A helical minibinder against a Bacteroidota histidine kinase

The starting design was a 63-residue minibinder that laid two helices against a histidine kinase from Bacteroidota, shown here as what may be a single domain. Every structure and binding outcome is a prediction, with no measured affinity behind it.

Target sequence: MMREGLNSVPEGFKILLAEDNPINQRIAVLSLKRLGASCDIAGNGNEALIKYIENRYNLIFMDMQMPVLDGVGAAIEIREFEKNNRIEKPVWIVAVTANSFSNDREECFEAGMNDFINKPFSEFDLKRVIEKCLHSNS

Starting binder: SEAERQRIRNKKEMFERVLRRSKRDFKALKESGKLTEDLRRFYEKLIARAEAGIKKREEMLAQ

Backbone model:
């Protein structure tokens, strides 16, 4: 569904999906594939941090309600790492939440996230945030 | 350069925090009886990966 404003995800655009539920992982992977994108998967916040350190990602979809290290905690650690290492192009972090209350939105942005989407999300939701990330990198 | 070495140290520190948290949580799951076989495999892999990440950075810093 990249036809209505985004023709295709650029080659080399790397996405990390931090999600602990295998069914939600599979749904997201299939939805991204229909948009011409692929992703790496992290099963919790700690794995997301390791993969972030080992790879360069353009965008992270960060589930807010992961066990252990939640999405807020992972985002804070990523932003502190980027500040301490003077990273010129911080990774775009999109919160994925089942809850759309304004408190969750404020918490996401205070942690340094760039946007959020609600579960259940559509291909349109994914396309919207990917397009915003692409425009912010220019 | 010193900036590159500091970046390596910062990465190592993140692996160390991940390792510490992951070991703590793995132990808690074992003690509470909530450790499924899938979770056991996940945590063992995560811990091993964090340990390898630390070791790699130690080797890079020793050069």
């Amino acid at each position: 569904m990249m036809r209505e404003g985004l023709n295709s995800v650029p080659e080399g655009f790397k996405i990390l999906l931090a999600e602990d539920n295998p069914i939600n992982q599979r749904i997201a992977v299939l939805s991204l594939k229909r948009l011409g994108a692929s992703c790496d998967i992290a099963g919790n916040g700690n794995e997301a941090l390791i993969k972030y350190i080992e790879n360069r990602y353009n965008l992270i979809f960060m589930d807010m309600q992961m066990p252990v290290l939640d999405g807020v905690g992972a985002a804070i650690e990523i932003r502190e790492f980027e500040k301490n290492n003077r990273i010129e192009k911080p990774v775009w972090i999109v919160a994925v939440t089942a809850n759309s209350f304004s408190n969750d939105r404020e918490e996401c942005f205070e942690a340094g996230m760039n946007d959020f989407i609600n579960k259940p999300f559509s291909e349109f939701d994914l396309k919207r945030v990917i397009e915003k990330c692409l425009h912010s990198n220019s | 350069s010193e900036a590159e070495r500091q970046r390596i140290r910062n990465k190592k520190e993140m692996f160390e925090r991940v390792l510490r948290r992951s070991k703590r949580d793995f132990k808690a799951l074992k003690e509470s009886g909530k450790l499924t076989e899938d979770l056991r495999r996940f945590y063992e892999k995560l811990i091993a990966r964090a340990e390898a990440g630390i070791k790699k950075r130690e080797e890079m810093l020793a050069q």

Along the binder's first helix, M14, F15 and V18 covered a hydrophobic patch formed by the target's L49, I50, I53 and F81. At one end, the binder's R7 and N10 hydrogen-bonded to target N85, and at the other, its R17 and R21 formed salt bridges with target E77. The second helix set F42, L46 and R49 along the target's surface from G43 to E54.

Each candidate carried mutations in the binder and was compared with the current lead, initially this starting design.

1. The first candidate combined K11→R, R17→A and R21→Y, and it was predicted to bind much more weakly. It could not be placed reliably on the target. Both arginines that had paired with target E77 were gone, a plausible cost, although the change at K11, beside target I53 and F81, may also have mattered.

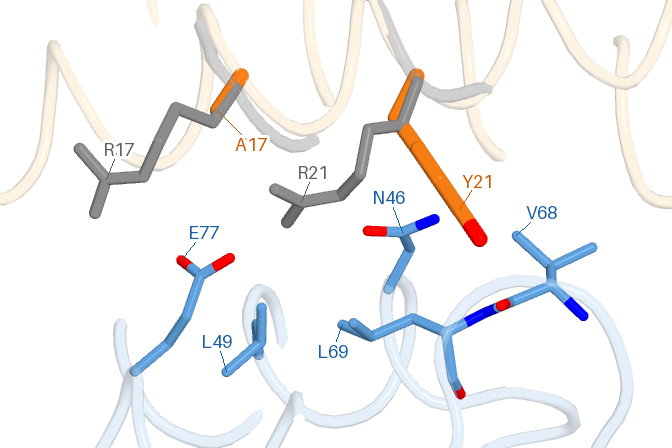
R21→Y and R17→A overlaid on the lead's pose near target N46, L69 and E77, with old side chains gray, new ones orange and target residues blue. Here and below, any dashes link polar atoms that lie close in one sampled model; the text counts only contacts that most of the models share.

2. With F15→W, L46→I and A50→V, predicted binding was far weaker, and the binder's position became uncertain. Its F15 had rested on target I50 and I53, its L46 on target N46 and E47, and its A50 had just grazed I50. Extra bulk may have crowded this surface, and the β-branched isoleucine and valine also suit a helix less well.

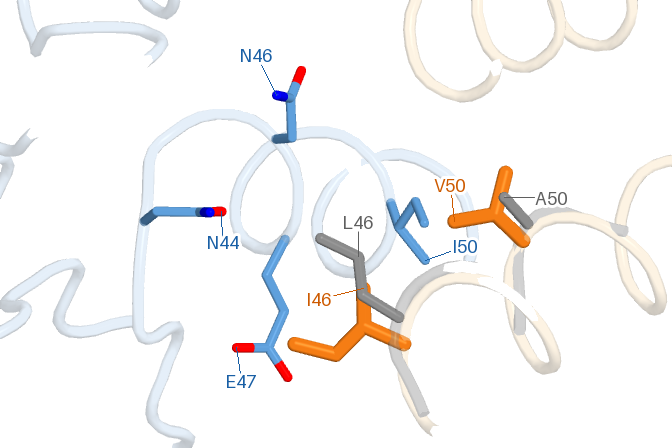
L46→I and A50→V overlaid on the lead's pose, with target N46, E47 and I50.

3. F42→M, on its own, was predicted to bind more weakly. The phenylalanine had lain across target G43, N44 and E47, whereas methionine turned to target V68, and nearby contacts rearranged. A flat ring probably suited the exposed backbone around that glycine better than a flexible chain did.

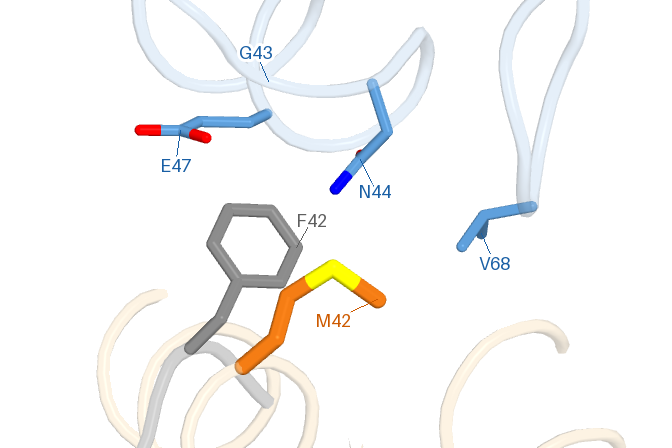
F42→M with target G43, N44, E47 and V68.

4. Next came Q6→N, F15→Y and L46→M, a candidate predicted to bind far more weakly. No dependable binding arrangement emerged. In the lead, Q6 had only brushed target N85, while F15 and L46 sat well within the interface. The contacts did not reveal which mutation was responsible.

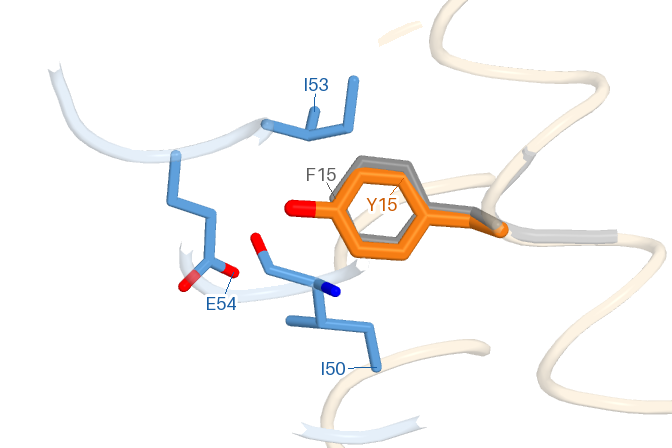
F15→Y overlaid on the lead's pose, with target I50, I53 and E54.

5. N10→E, F15→I and R21→T together gave much weaker predicted binding. The model found no convincing placement. These mutations removed the amide that bonded to target N85, the ring over target I50 and I53, and the arginine that reached target N46 and E77, so any of them could have contributed.

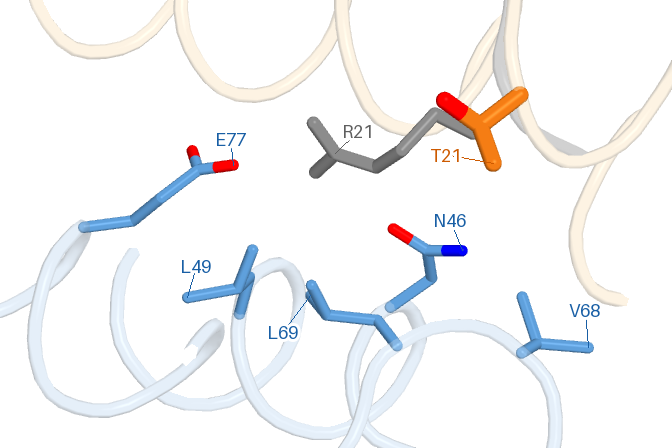
R21→T overlaid on the lead's pose, with target N46, L69 and E77.

6. F42→Y alone was predicted to bind about as tightly as the current lead, which stayed in place. Tyrosine kept the ring against target G43 and E47 and added hydrogen bonds to E47 and the backbone of G43 and N44. Meanwhile, the binder's M14 and L46 each lost some contact. Those losses, or the cost of stripping water from polar groups, may have offset the new bonds.

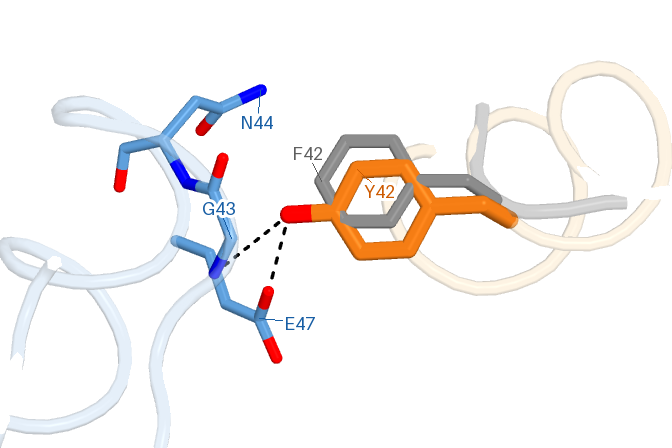
F42→Y with target G43, N44 and E47.

7. The single mutation R21→N was predicted to make binding much weaker. The complex no longer had a well-defined geometry. Arginine had lain against target N46, hydrogen-bonded to it and formed a salt bridge with target E77. Asparagine can also hydrogen-bond, but it was probably too short to span that stretch of surface.

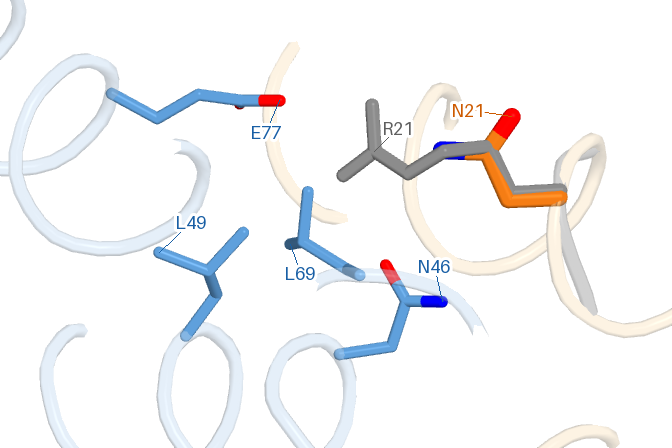
R21→N overlaid on the lead's pose, with target N46, L69 and E77.

8. A candidate bearing R17→Q, D25→Q and R49→K was predicted to bind far more weakly. Its docking was too uncertain to interpret. Glutamine could not reproduce R17's salt bridge with target E77. The other mutations altered the residue touching target V68 and the one paired with target E54, so the cause remained open.

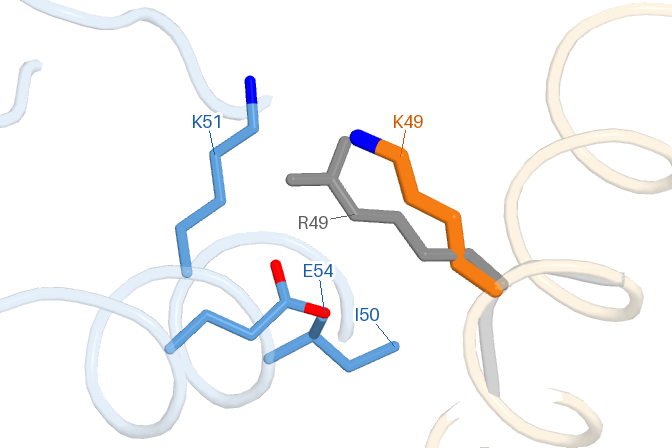
R49→K overlaid on the lead's pose, with target I50, K51 and E54.

9. For M14→W, V18→Y and F42→E, the prediction was much weaker binding, with no trustworthy model of the complex. The binder's M14 and V18 had fitted against target L49 and its neighbors, where large rings may not have had room. Glutamate at position 42 also replaced a ring with a negative charge beside target E47.

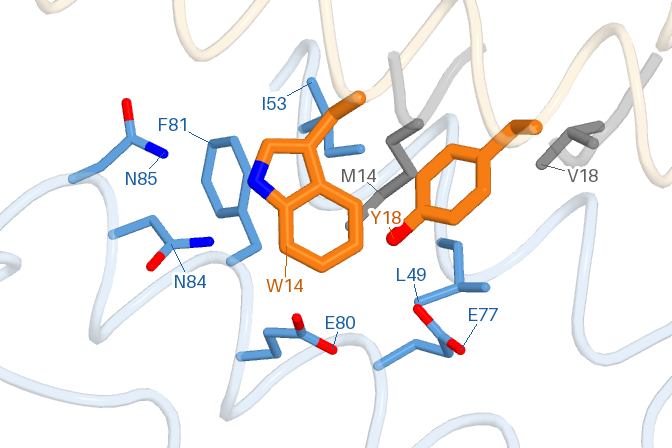
M14→W and V18→Y with target L49, I53, E77 and F81.

10. R7→E, V18→A and R21→Y yielded a candidate predicted to bind more weakly. The glutamate left target N85 for a salt bridge with target R56. Alanine still touched target I50 but no longer reached N46 or L49, and tyrosine only skimmed N46 and E77. The new ion pair apparently could not make up for thinner packing and the lost bonds.

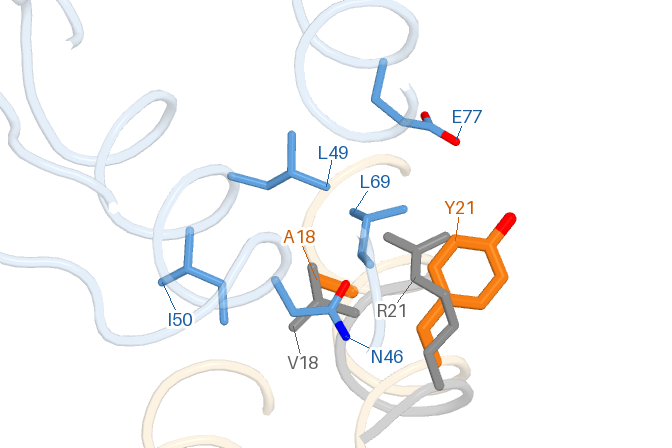
R21→Y and V18→A with target N46, L49, I50 and E77.

11. When F42→Q was tried alone, the binder was predicted to bind more weakly. Glutamine held no lasting contact with the target, and the binder's L46 and D25 slipped off target E47 and V68, respectively. Together with the methionine and tyrosine results, this suggested that an aromatic ring steadied this end of the interface.

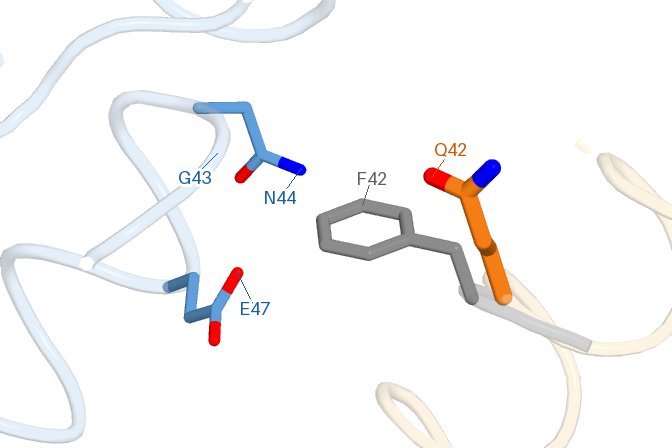
F42→Q with target G43, N44 and E47.

12. The combination of M14→L, F42→V and L46→Y was predicted to bind much more weakly. It had no clear seat on the target. Losing the ring at position 42 was a likely contributor, given the single mutations there, but the shorter reach at position 14 and the added bulk near target N46 and E47 could not be excluded.

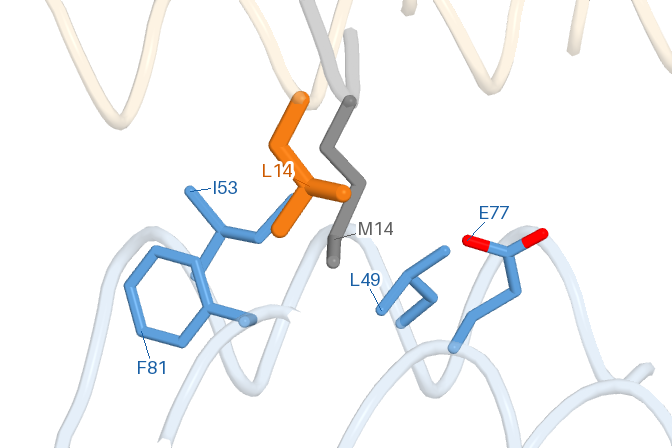
M14→L with target L49, I53, E77 and F81.

13. Far weaker binding was predicted for R21→Y, Y43→R and R49→Q. The binder's orientation was left unresolved. The mutations gave up R21's salt bridge with target E77 and R49's with target E54, and put a charge where Y43 had lightly touched target N44 and V68. Their separate effects were unknown.

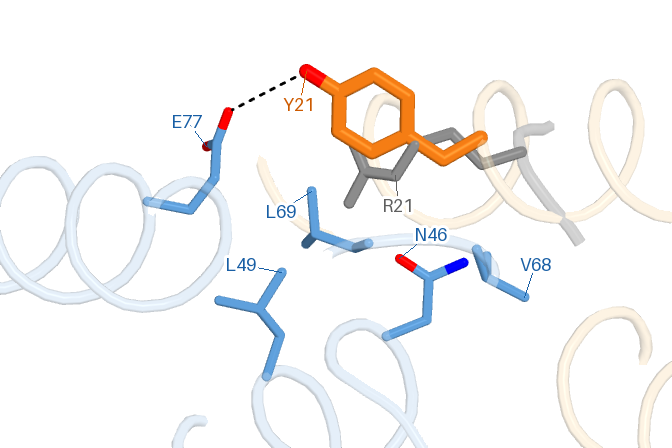
R21→Y overlaid on the lead's pose, with target N46, L69 and E77.

14. F15→Y, by itself, was predicted to bind much more tightly and became the current lead. The ring stayed on target I50 and I53 while the side chain now met target E54 and hydrogen-bonded to it. The binder's K11 also gained a hydrogen bond to the backbone of I53. Tyrosine seemed to suit this border between hydrophobic and acidic surface. In hindsight, candidate 4 probably suffered from its accompanying mutations.

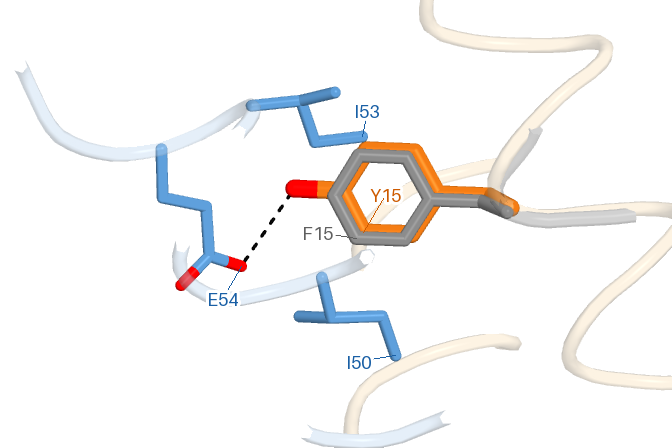
F15→Y with target I50, I53 and E54.

15. On that background, R7→L, Y15→F and F42→Y were predicted to tighten binding, and this candidate took over as the current lead. Leucine kept the contact with target N85 and added the ring of target F81, a natural partner for a hydrophobic side chain. Y42 hydrogen-bonded to target G43, N44 and E47. The restored F15 still touched target I50, I53 and E54, though the hydrogen bonds gained in candidate 14 disappeared. Leucine was a plausible source of the gain, but it was never tested alone.

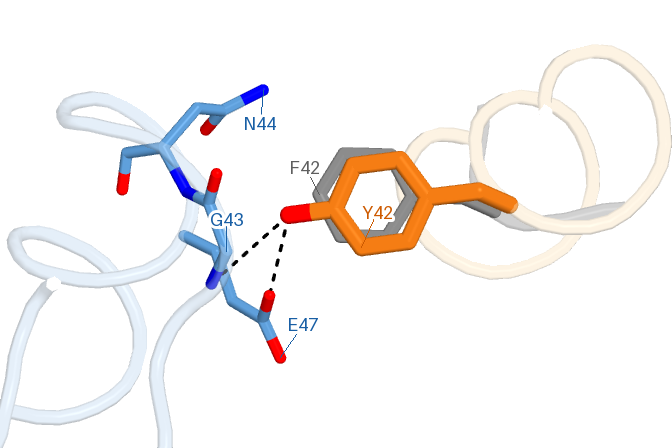
F42→Y with target G43, N44 and E47.

16. Weaker binding was predicted for I8→A, F26→K and K34→E. None of these positions had a sustained contact with the target, before or after, so the interface did not explain the result. Removing the hydrophobic I8 and F26 might have loosened the binder's own fold.

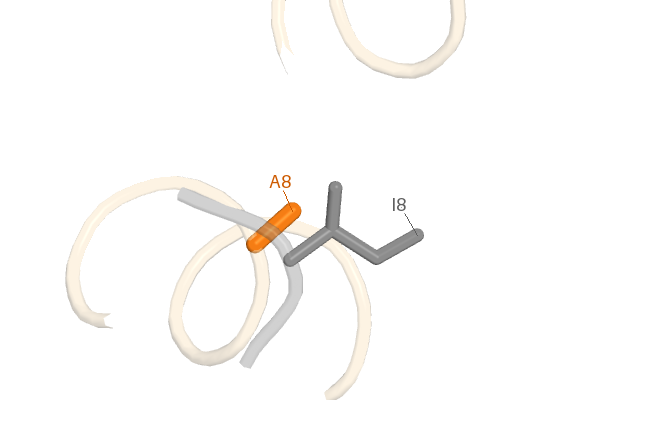
I8→A, with no target residue close enough to be drawn.

17. M14→L, R21→W and L39→K left predicted binding essentially unchanged, and the current lead was retained. Leucine kept target I53 but lost L49 and F81, while position 39 stayed clear of the target. Tryptophan gave up the arginine's hydrogen bond and salt bridge, yet spread across target N46, L69 and E77. A large enough side chain could apparently cover this site without a charge, at least in this combination.

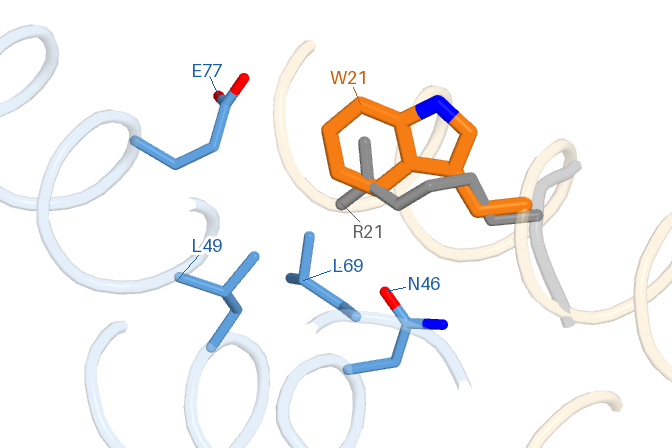
R21→W with target N46, L69 and E77.

18. With S22→T, A48→S and R49→E, the candidate was predicted to bind more tightly and became the current lead. Position 22 still only grazed target N46, and position 48 stayed out of contact. The binder's R49 had paired with target E54 but also sat close to the positive K51. Glutamate merely brushed target I50, and the binder's R57 took up the salt bridge with E54. Relieving repulsion while preserving an ion pair may explain the gain, though no mutation was isolated.

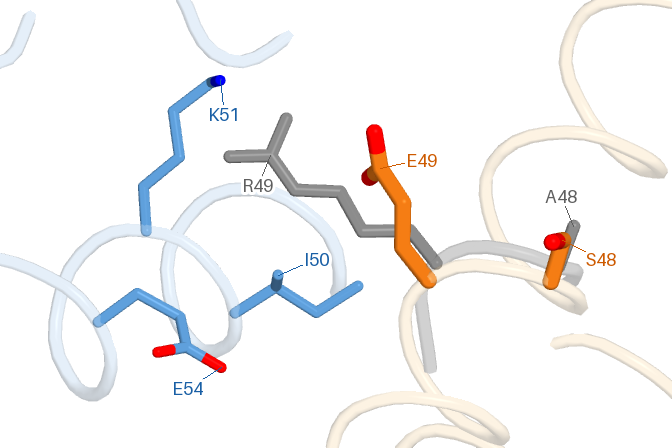
R49→E and A48→S with target I50, K51 and E54.

Candidate 18 was the best design overall, with a confidently modelled interface and much tighter predicted binding than the start. It carried R7→L, S22→T, F42→Y, A48→S and R49→E, with position 15 back at phenylalanine.

Final binder: SEAERQLIRNKKEMFERVLRRTKRDFKALKESGKLTEDLRRYYEKLISEAEAGIKKREEMLAQ

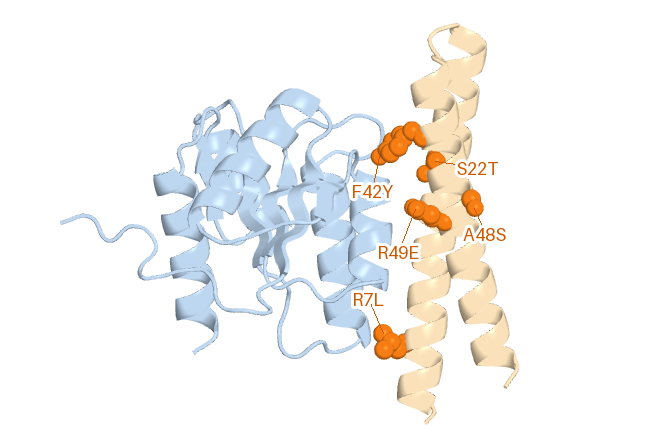
The whole final complex, with the target pale blue, the binder pale orange and the side chains that differ from the start as orange spheres.

For this target, the predictions favor hydrophobic cover over L49, I50, I53 and F81, supplied by the binder's M14, V18 and a phenylalanine or tyrosine at position 15. Its L7, N10 and K11 extend that cover around target F81, with N10 hydrogen-bonding to N85. Binder position 21 needs reach toward target N46 and E77: arginine served, alongside R17, and tryptophan was tolerated in one combination. Position 42 calls for an aromatic ring by target G43 and E47, with L46 nearby. The best model also paired target E54 with the binder's R57, with no arginine at position 49 to face target K51.

The clearest things to avoid, by these predictions, are a short side chain such as asparagine at binder position 21 and a flexible, nonaromatic one at 42. More tentatively, since the evidence came from combined mutations, they argue against large rings at 14 and 18, shrinking V18, dropping the charge at 17, and stripping hydrophobic residues from the binder just because they do not touch the target.